The binder covers a mostly helical surface of an archaeal ArsR family transcriptional regulator. Arginines and a glutamate make part of this surface charged, while small polar residues, aliphatic side chains and tyrosines from nearby strands make up the rest. The binder is a nanobody (VHH) of 119 residues, numbered sequentially along the chain, as is the target.

Target sequence: MPGEIRLKDVLSMGRLERIVMEYFIKNISVGEIIALIELREEVKRRASRGEKDLVPELDDVVIEREVSRVISRLITAGYLEYKGGVYNLSKPLIEELKKKLGRLDPGIPKNMESLA

Starting nanobody: EVQLQESGGGLVQAGGSLRLSCAASGRTFNIITMGWFRQAPGKEREFVAEIMLVINITYYADSVKGRFTISRDNAKNTVYLQMNSLKPEDTAVYYCAAERLGYYLTEYWGQGTQVTVSS

Folding the sequences together gives this model.
Amino acid sequence: MPGEIRLKDVLSMGRLERIVMEYFIKNISVGEIIALIELREEVKRRASRGEKDLVPELDDVVIEREVSRVISRLITAGYLEYKGGVYNLSKPLIEELKKKLGRLDPGIPKNMESLA
Amino acid sequence: EVQLQESGGGLVQAGGSLRLSCAASGRTFNIITMGWFRQAPGKEREFVAEIMLVINITYYADSVKGRFTISRDNAKNTVYLQMNSLKPEDTAVYYCAAERLGYYLTEYWGQGTQVTVSS
């Protein structure tokens, strides 16, 4: 628990944590309803391609619950922020991305290994 | 290092109501979820309800939706389970659970409180 979080720490996270972080590194700021739907569907797509152990069951409510638990952990750890029904990539990570990329455009895929 | 204390269990007739409480004490900073699970004799422990304390979102098992409500009192580190329209199949030991994030994610469990719903 150092006093500073870093993009490179994302690479050592569990698989679901990394999927969630990559989603917010791409999208930066997303309303909570849309984020849960999109992340739920991403979990289902990955399960269909063989990543079957991301969640205990492929039921929509179970997936959303597990994603929400991950989001809660990432907010508590300082990777994400939550205000007024919106999830945001945390300010330290936004500043780190801007230093590495020069500017930060939502929706553009980012290679996590090159950013770390 | 987190202690969870349940209260409010008891015997109630079908159709009745009970309110369970779970107070967290000890090292309570960074508790991120609190919730309820139950275990009936001869069955596996099953999820009932939980609240994500950081984002204030609640989840319920299908079997209790519309009848049970989880809520919180942040000033007392306490969550409640209001159980209405109780059925005999709600008979179980109800356990409070919490997750706390320190260096590791750690689960804590209460000792359980018996709820018995008579027909």
């Amino acid at each position: 628990m150092p006093g500073e979080i870093r993009l490179k720490d994302v690479l050592s996270m569990g698989r679901l944590e990394r999927i969630v972080m990559e989603y917010f590194i791409k999208n930066i700021s997303v309303g909570e309803i849309i984020a849960l739907i999109e992340l739920r569907e991403e979990v289902k797509r990955r399960a269909s391609r063989g990543e079957k152990d991301l969640v205990p069951e492929l039921d929509d409510v179970v997936i959303e619950r597990e994603v929400s638990r991950v989001i809660s952990r990432l907010i508590t750890a300082g990777y994400l922020e939550y205000k007024g029904g919106v999830y945001n990539l945390s300010k330290p990570l936004i500043e780190e991305l801007k230093k590495k990329l020069g500017r930060l455009d939502p929706g553009i895929p980012k290679n996590m290994e090159s950013l770390a | 290092e987190v202690q969870l204390q349940e209260s409010g269990g008891g015997l109630v007739q079908a159709g009745g109501s009970l309110r369970l409480s779970c107070a967290a004490s000890g090292r309570t900073f960074n508790i991120i979820t609190m919730g309820w699970f139950r275990q009936a004799p001869g069955k596996e422990r099953e999820f009932v309800a939980e609240i994500m304390l950081v984002i204030n979102i609640t989840y319920y098992a299908d079997s209790v939706k519309g009848r049970f409500t989880i809520s919180r009192d942040n000033a007392k580190n306490t969550v409640y389970l209001q159980m209405n329209s109780l059925k005999p199949e709600d008979t179980a030991v109800y356990y409070c659970a919490a997750e706390r994030l320190g260096y590791y994610l750690t689960e804590y469990w209460g000792q359980g409180t018996q709820v018995t719903v008579s027909s």

In the starting model, binder E50 and E99 form salt bridges with target R69, and E50 also pairs with target R65. Binder Y59 lies over target E64, R65 and S68, and other side chains from the CDR loops reach target R73, I75, T76, A77 and Y82.

All structures and effects on binding come from computer modelling of the interface, not from experiment. In each step, a substitution chosen by a script is made in the incumbent, the best design so far, and the result is compared with it.

## Step 1: I32G

With I32G applied, predicted binding to the target is greatly reduced. In the starting design, this CDR1 isoleucine rests against target R73 and T76. Glycine has no side chain to put there, and the variant cannot be placed reliably on the target. Lost nonpolar contact and a more flexible loop are both plausible causes. The starting design remains the incumbent.

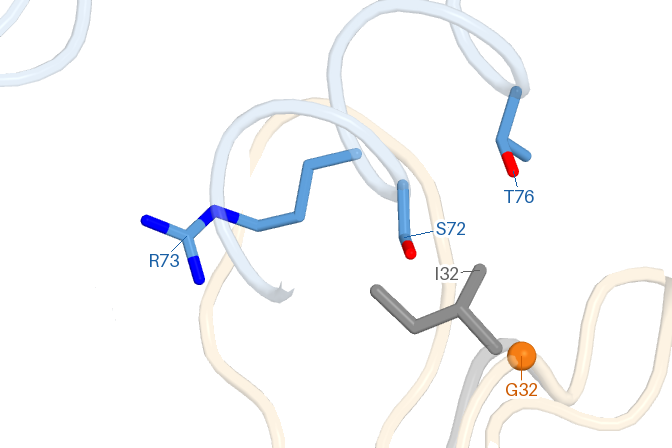
I32G overlaid on the incumbent's pose near target S72, R73 and T76, with the old side chain in gray, the new one in orange and target residues in blue. In every panel, a dashed line is a polar contact in that particular model; a bond that most other predictions lack is treated as absent in the text.

## Step 2: V54G

When V54G is introduced into the incumbent, modelled binding is severely weakened. V54, in CDR2, makes a hydrophobic contact with target I75. With glycine in its place, the model finds no dependable binding arrangement. Even this small patch of nonpolar contact may matter, as may the restraint that a branched residue puts on the backbone. V54 is retained.

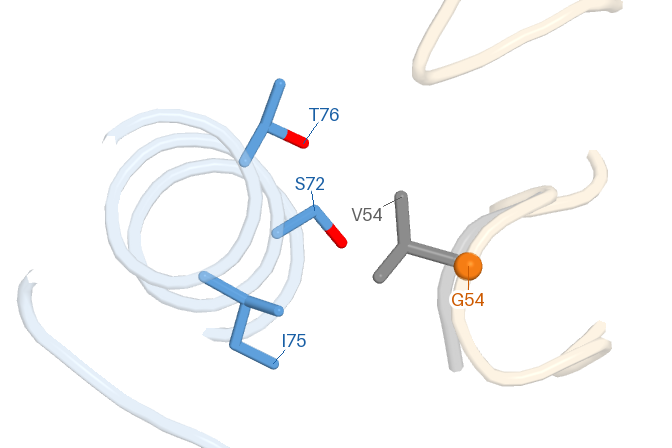
V54G superimposed on the incumbent's pose, beside target S72, I75 and T76.

## Step 3: Y59R

Introducing Y59R gives a steep decline in predicted binding. Y59, also in CDR2, lies against target E64, R65 and S68, and hydrogen bonds to S68 and to the backbone of E64. The arginine variant has no well-defined position on the target. Arginine can donate hydrogen bonds, but it lacks the rigid ring that presumably holds the tyrosine hydroxyl in place, and it would bring positive charge close to target R65. The substitution is dropped.

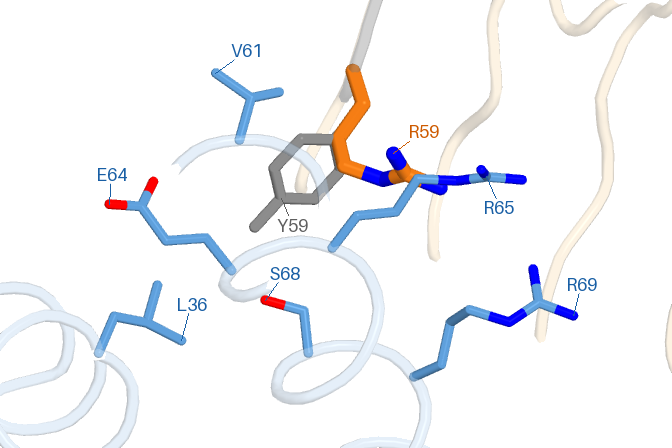
Y59R laid onto the incumbent's pose, with target E64, R65, S68 and R69 among the residues drawn.

## Step 4: N30H

Relative to the incumbent, N30H is predicted to bind about the same. Asparagine at this CDR1 position touches target T76, and histidine does likewise. Elsewhere, binder I55 picks up a contact with target S68, without apparent benefit. The position seems able to take either polar side chain, and with nothing gained, N30 stays.

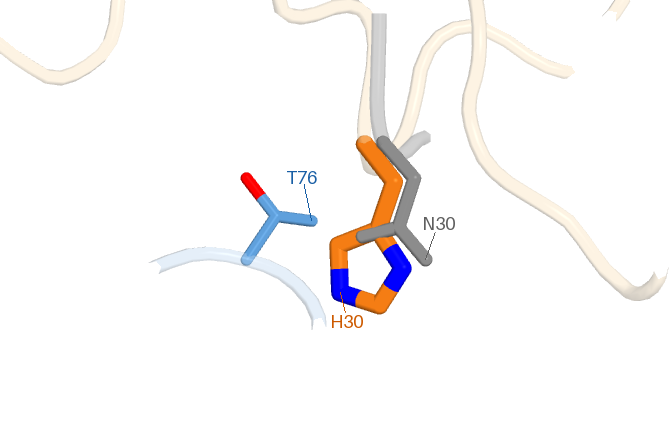
N30H next to target T76.

## Step 5: L105F

In a word, the prediction for L105F is better. This CDR3 residue sits against target R73 both as leucine and as phenylalanine. In the variant, binder E99 also gains a salt bridge with R73, and binder I55 reaches target S68.

A flat aromatic ring suits arginine, since it can lie along the aliphatic stem or face the positively charged guanidinium group. The ring may therefore steady R73 where E99 can pair with it. The I55 contact is a less likely explanation, because it also appears in step 4 without helping. The L105F design becomes the incumbent.

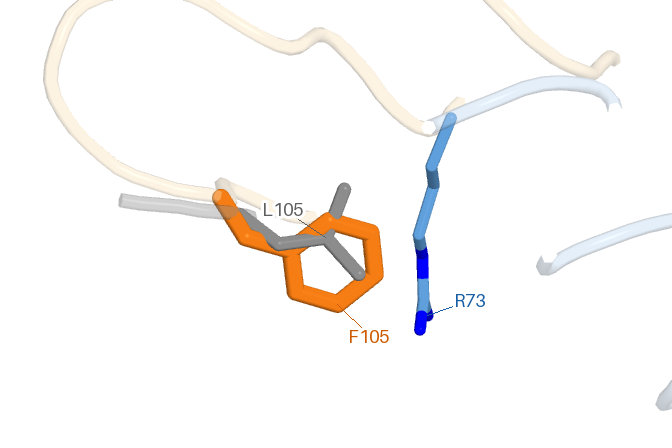
L105F alongside target R73.

## Step 6: G102P

Against the incumbent, G102P is expected to lose on binding by a wide margin. G102, in CDR3, has no consistent contact with the target, yet the proline variant yields no trustworthy model of the complex. Lost contacts cannot explain this. Glycine permits backbone angles that proline forbids, so the substitution may distort the loop that presents binder E99, L101 and F105. G102 is kept.

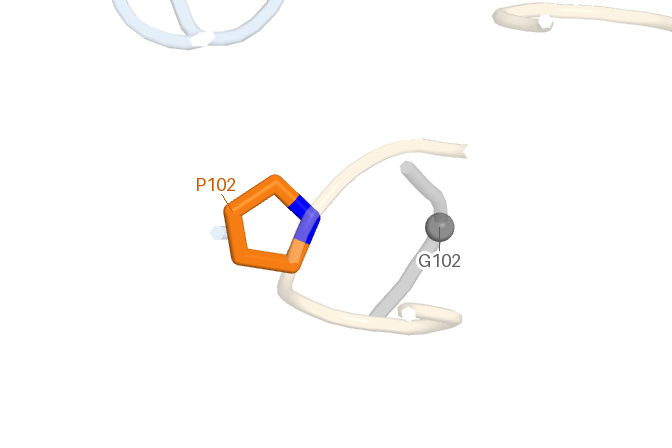
G102P overlaid on the incumbent's pose, with no target residue near enough to be drawn.

## Step 7: Y59I

With Y59I applied, computed binding falls sharply. The tyrosine combines a broad contact across target E64, R65 and S68 with hydrogen bonding, and with isoleucine the placement of the nanobody becomes uncertain. Isoleucine is hydrophobic, but it is shorter and has no polar group in its side chain. Taken with step 3, this suggests that neither a long charged side chain nor a plain hydrophobic one can stand in for the tyrosine. The incumbent is unchanged.

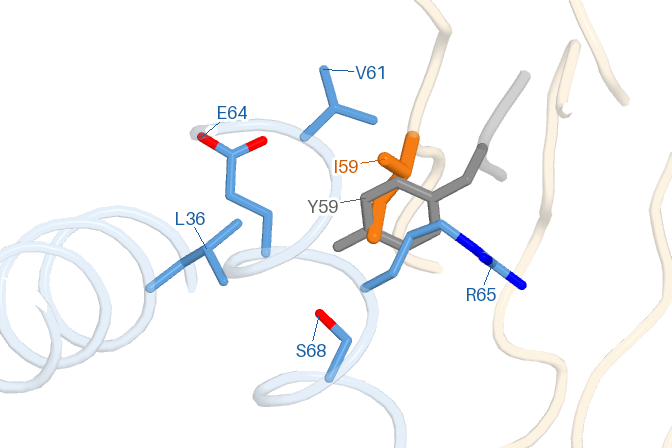
Y59I shown with target L36, V61, E64, R65 and S68.

## Step 8: I57T

When I57T is introduced, predicted binding is left essentially unchanged. I57, in CDR2, only grazes target Y87, and threonine makes no lasting contact with the target. The position appears to lie at the rim of the interface, where a smaller, more polar residue costs little and adds little. The substitution is not carried forward.

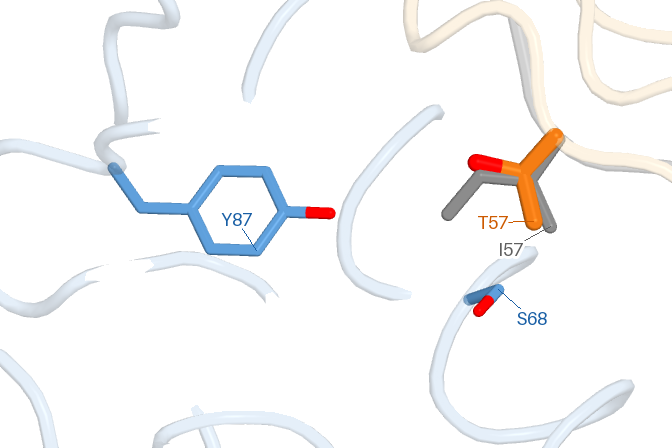
I57T near target S68 and Y87.

## Step 9: F105Y

Introducing F105Y produces a large drop in modelled binding. Tyrosine still lies against target R73, as phenylalanine does, but the nanobody sits differently on the target. The only chemical difference is a hydroxyl at the tip of the ring, which may lack room or a hydrogen-bonding partner in the original arrangement. The retained contact does not reveal which, but it shows that an aromatic ring beside R73 is not sufficient by itself. F105 stays.

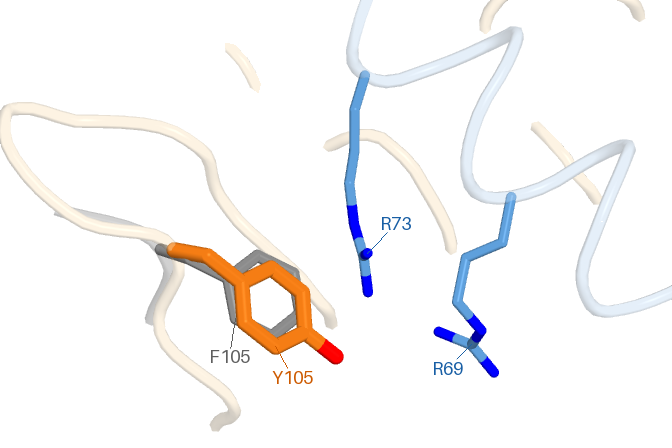
F105Y with target R69 and R73.

## Step 10: E50D

Relative to the incumbent, E50D is predicted to bind far worse. E50, in CDR2, forms salt bridges with target R65 and R69. Aspartate keeps the negative charge, yet the model no longer settles on a credible complex. Its side chain is shorter by a methylene group, which probably leaves the carboxylate unable to engage the arginines from the same backbone position. Reach appears to matter along with charge, and E50 is retained.

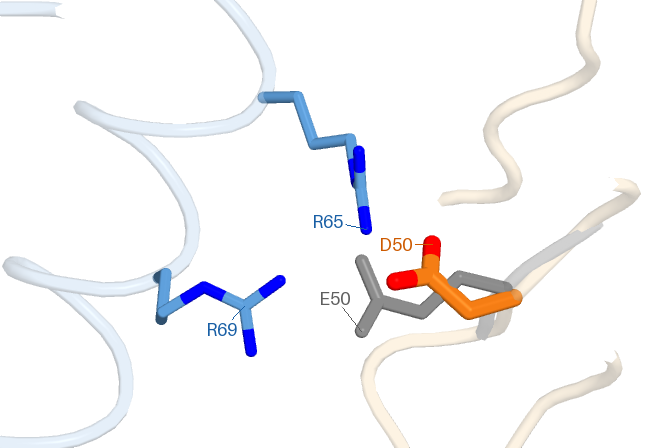
E50D superimposed on the incumbent's pose, with target R65 and R69.

## Step 11: L101I

Summed up briefly, the predicted effect of L101I is much worse binding. In the incumbent, this CDR3 leucine touches target T76 and A77. Isoleucine keeps T76 but exchanges A77 for R73, and binder V54 gains a contact with target S72.

These modest changes do not readily account for so large a loss. Leucine and isoleucine are the same size, but isoleucine branches closer to the backbone, which may suit the loop or the surface less well. The incumbent keeps L101.

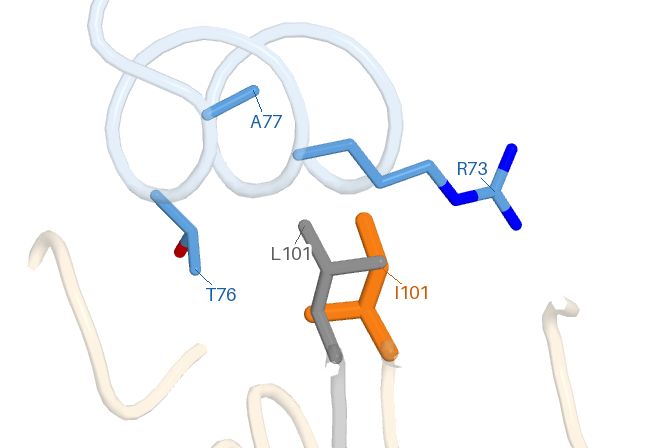
L101I beside target R73, T76 and A77.

## Step 12: I55V

Against the incumbent, I55V is expected to lose on binding. I55, in CDR2, spans target S68, Y82 and Y87, whereas valine touches only Y82. Tyrosine rings offer a good surface for an aliphatic side chain, and the shorter valine seemingly cannot cover enough of it. The loss is clear, though milder than those seen in the earlier losing steps, and I55 stays.

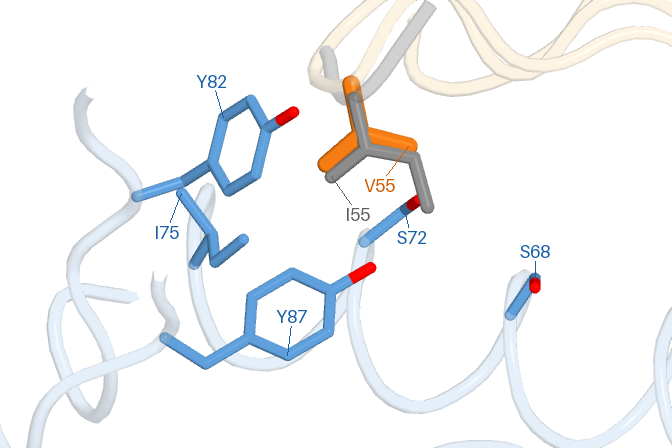
I55V among target S68, S72, I75, Y82 and Y87.

## Step 13: V54F

With V54F applied, binding is predicted to be greatly reduced. Valine fits against target I75, while the phenylalanine variant cannot be positioned with any confidence. The ring is hydrophobic too, but it may be too bulky for the space. Since glycine also fares badly here in step 2, the site appears to call for a compact nonpolar side chain. V54 is again retained.

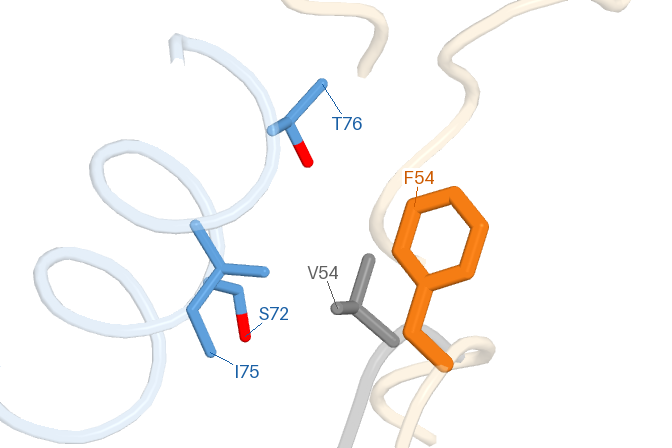
V54F laid onto the incumbent's pose near target S72, I75 and T76.

## Step 14: M52F

When M52F is introduced into the incumbent, modelled binding is improved. Methionine at this CDR2 position lies against target R65, S68 and R69, and phenylalanine meets the same residues. Elsewhere, binder L101 loses its contact with target A77.

No new partner explains the gain, so it may lie in the quality of the fit. A ring is broader and less flexible than methionine, and could interact more favorably with the target's arginines, as proposed for F105. The design carrying both L105F and M52F becomes the incumbent.

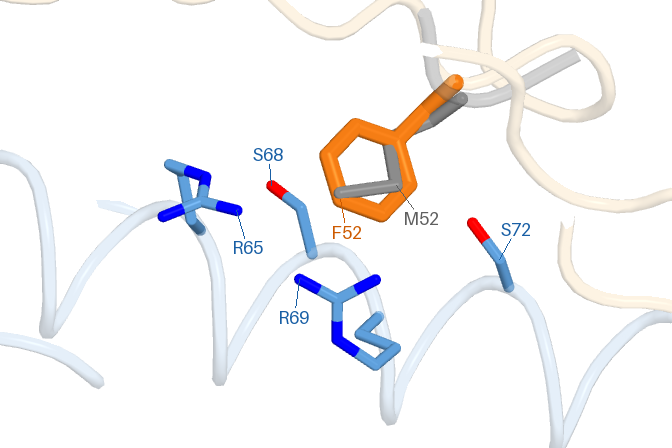
M52F with target R65, S68, R69 and S72.

## Step 15: Y59Q

Introducing Y59Q brings a severe decline in computed binding. In place of the tyrosine's close fit and hydrogen bonds along target E64, R65 and S68, the model offers no reliable binding mode. Glutamine can form hydrogen bonds, but it is shorter, more flexible and not aromatic. The results with arginine, isoleucine and glutamine together suggest that the site needs the ring, the hydroxyl at its tip, or both, although they do not separate these roles. Y59 remains.

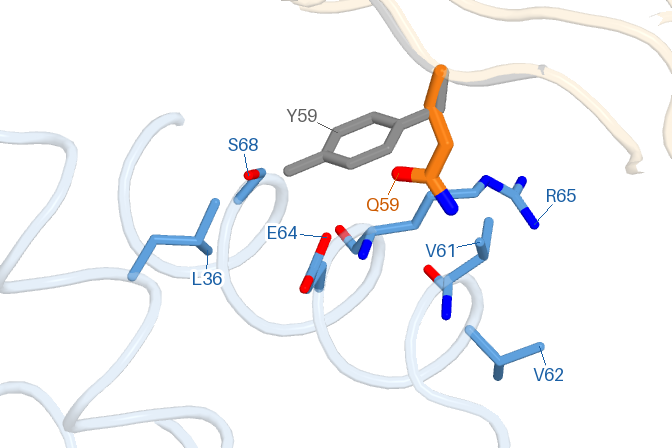
Y59Q overlaid on the incumbent's pose, with target V61, E64, R65 and S68 among the residues drawn.

## Step 16: I55M

Relative to the incumbent, I55M is expected to bind about equally well. Methionine keeps the isoleucine's contacts with target S68, Y82 and Y87 and adds S72. Binder V54 also reaches target Y82, and binder L101 regains target A77. The extra contacts bring no predicted advantage, perhaps because holding the flexible methionine in place offsets them. Read with step 12, this suggests that the position needs enough length to span the patch, with little reward for more. I55 is kept.

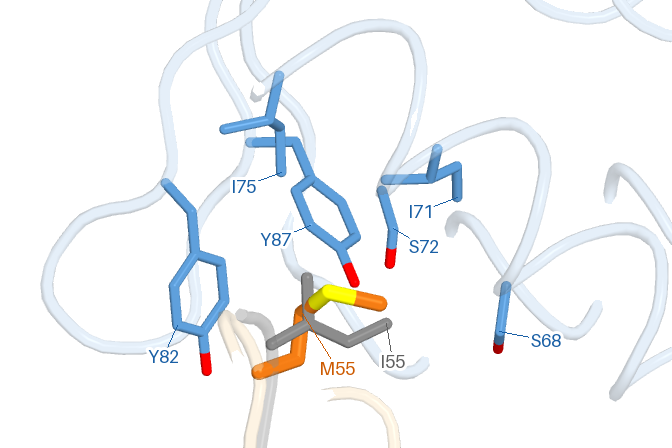
I55M among target S68, I71, S72, I75, Y82 and Y87.

## What this target wants from a binder

The best design overall is the starting nanobody with L105F and M52F. It is predicted to bind far better than the start, and its interface is modelled with confidence.

Final nanobody: EVQLQESGGGLVQAGGSLRLSCAASGRTFNIITMGWFRQAPGKEREFVAEIFLVINITYYADSVKGRFTISRDNAKNTVYLQMNSLKPEDTAVYYCAAERLGYYFTEYWGQGTQVTVSS

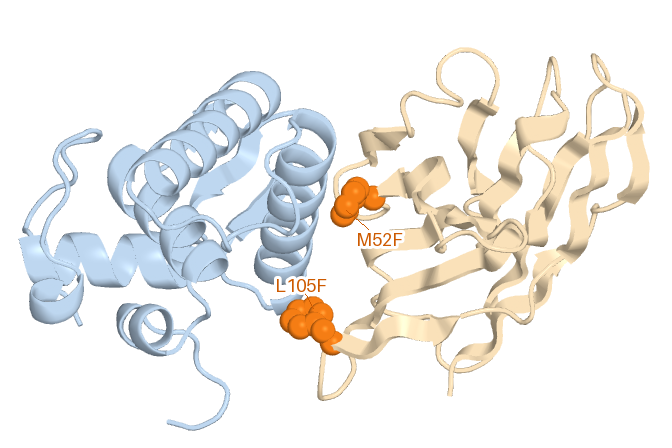
The final complex, with the target in pale blue, the binder in pale orange and the substituted side chains F52 and F105 as orange spheres.

The predictions favor meeting target R65, R69 and R73 with a combination of glutamates and phenylalanines. Binder E50 pairs with R65 and R69, and binder F52 lies against the same arginines. Binder E99 pairs with R69 and R73, with binder F105 beside R73. Framework residue F47 also touches target R65, though neither it nor E99 is varied here. Next to this charged stretch, the predictions favor tyrosine at binder position 59, hydrogen bonded to target S68 and the backbone of E64.

The rest of the surface appears to want nonpolar side chains of particular sizes: binder I32 at target S72, R73 and T76, binder V54 at target I75, binder L101 at target T76, and isoleucine or methionine at binder position 55 across target Y82 and Y87. Binder positions 30 and 57 tolerate the substitutions tried.

The predictions argue against glycine at binder position 32 or 54, a bulky ring at 54, proline at 102, and arginine, isoleucine or glutamine at 59. They also warn against assuming that a similar side chain will do, since E50D, F105Y and L101I each cause a large predicted loss, and I55V a smaller one.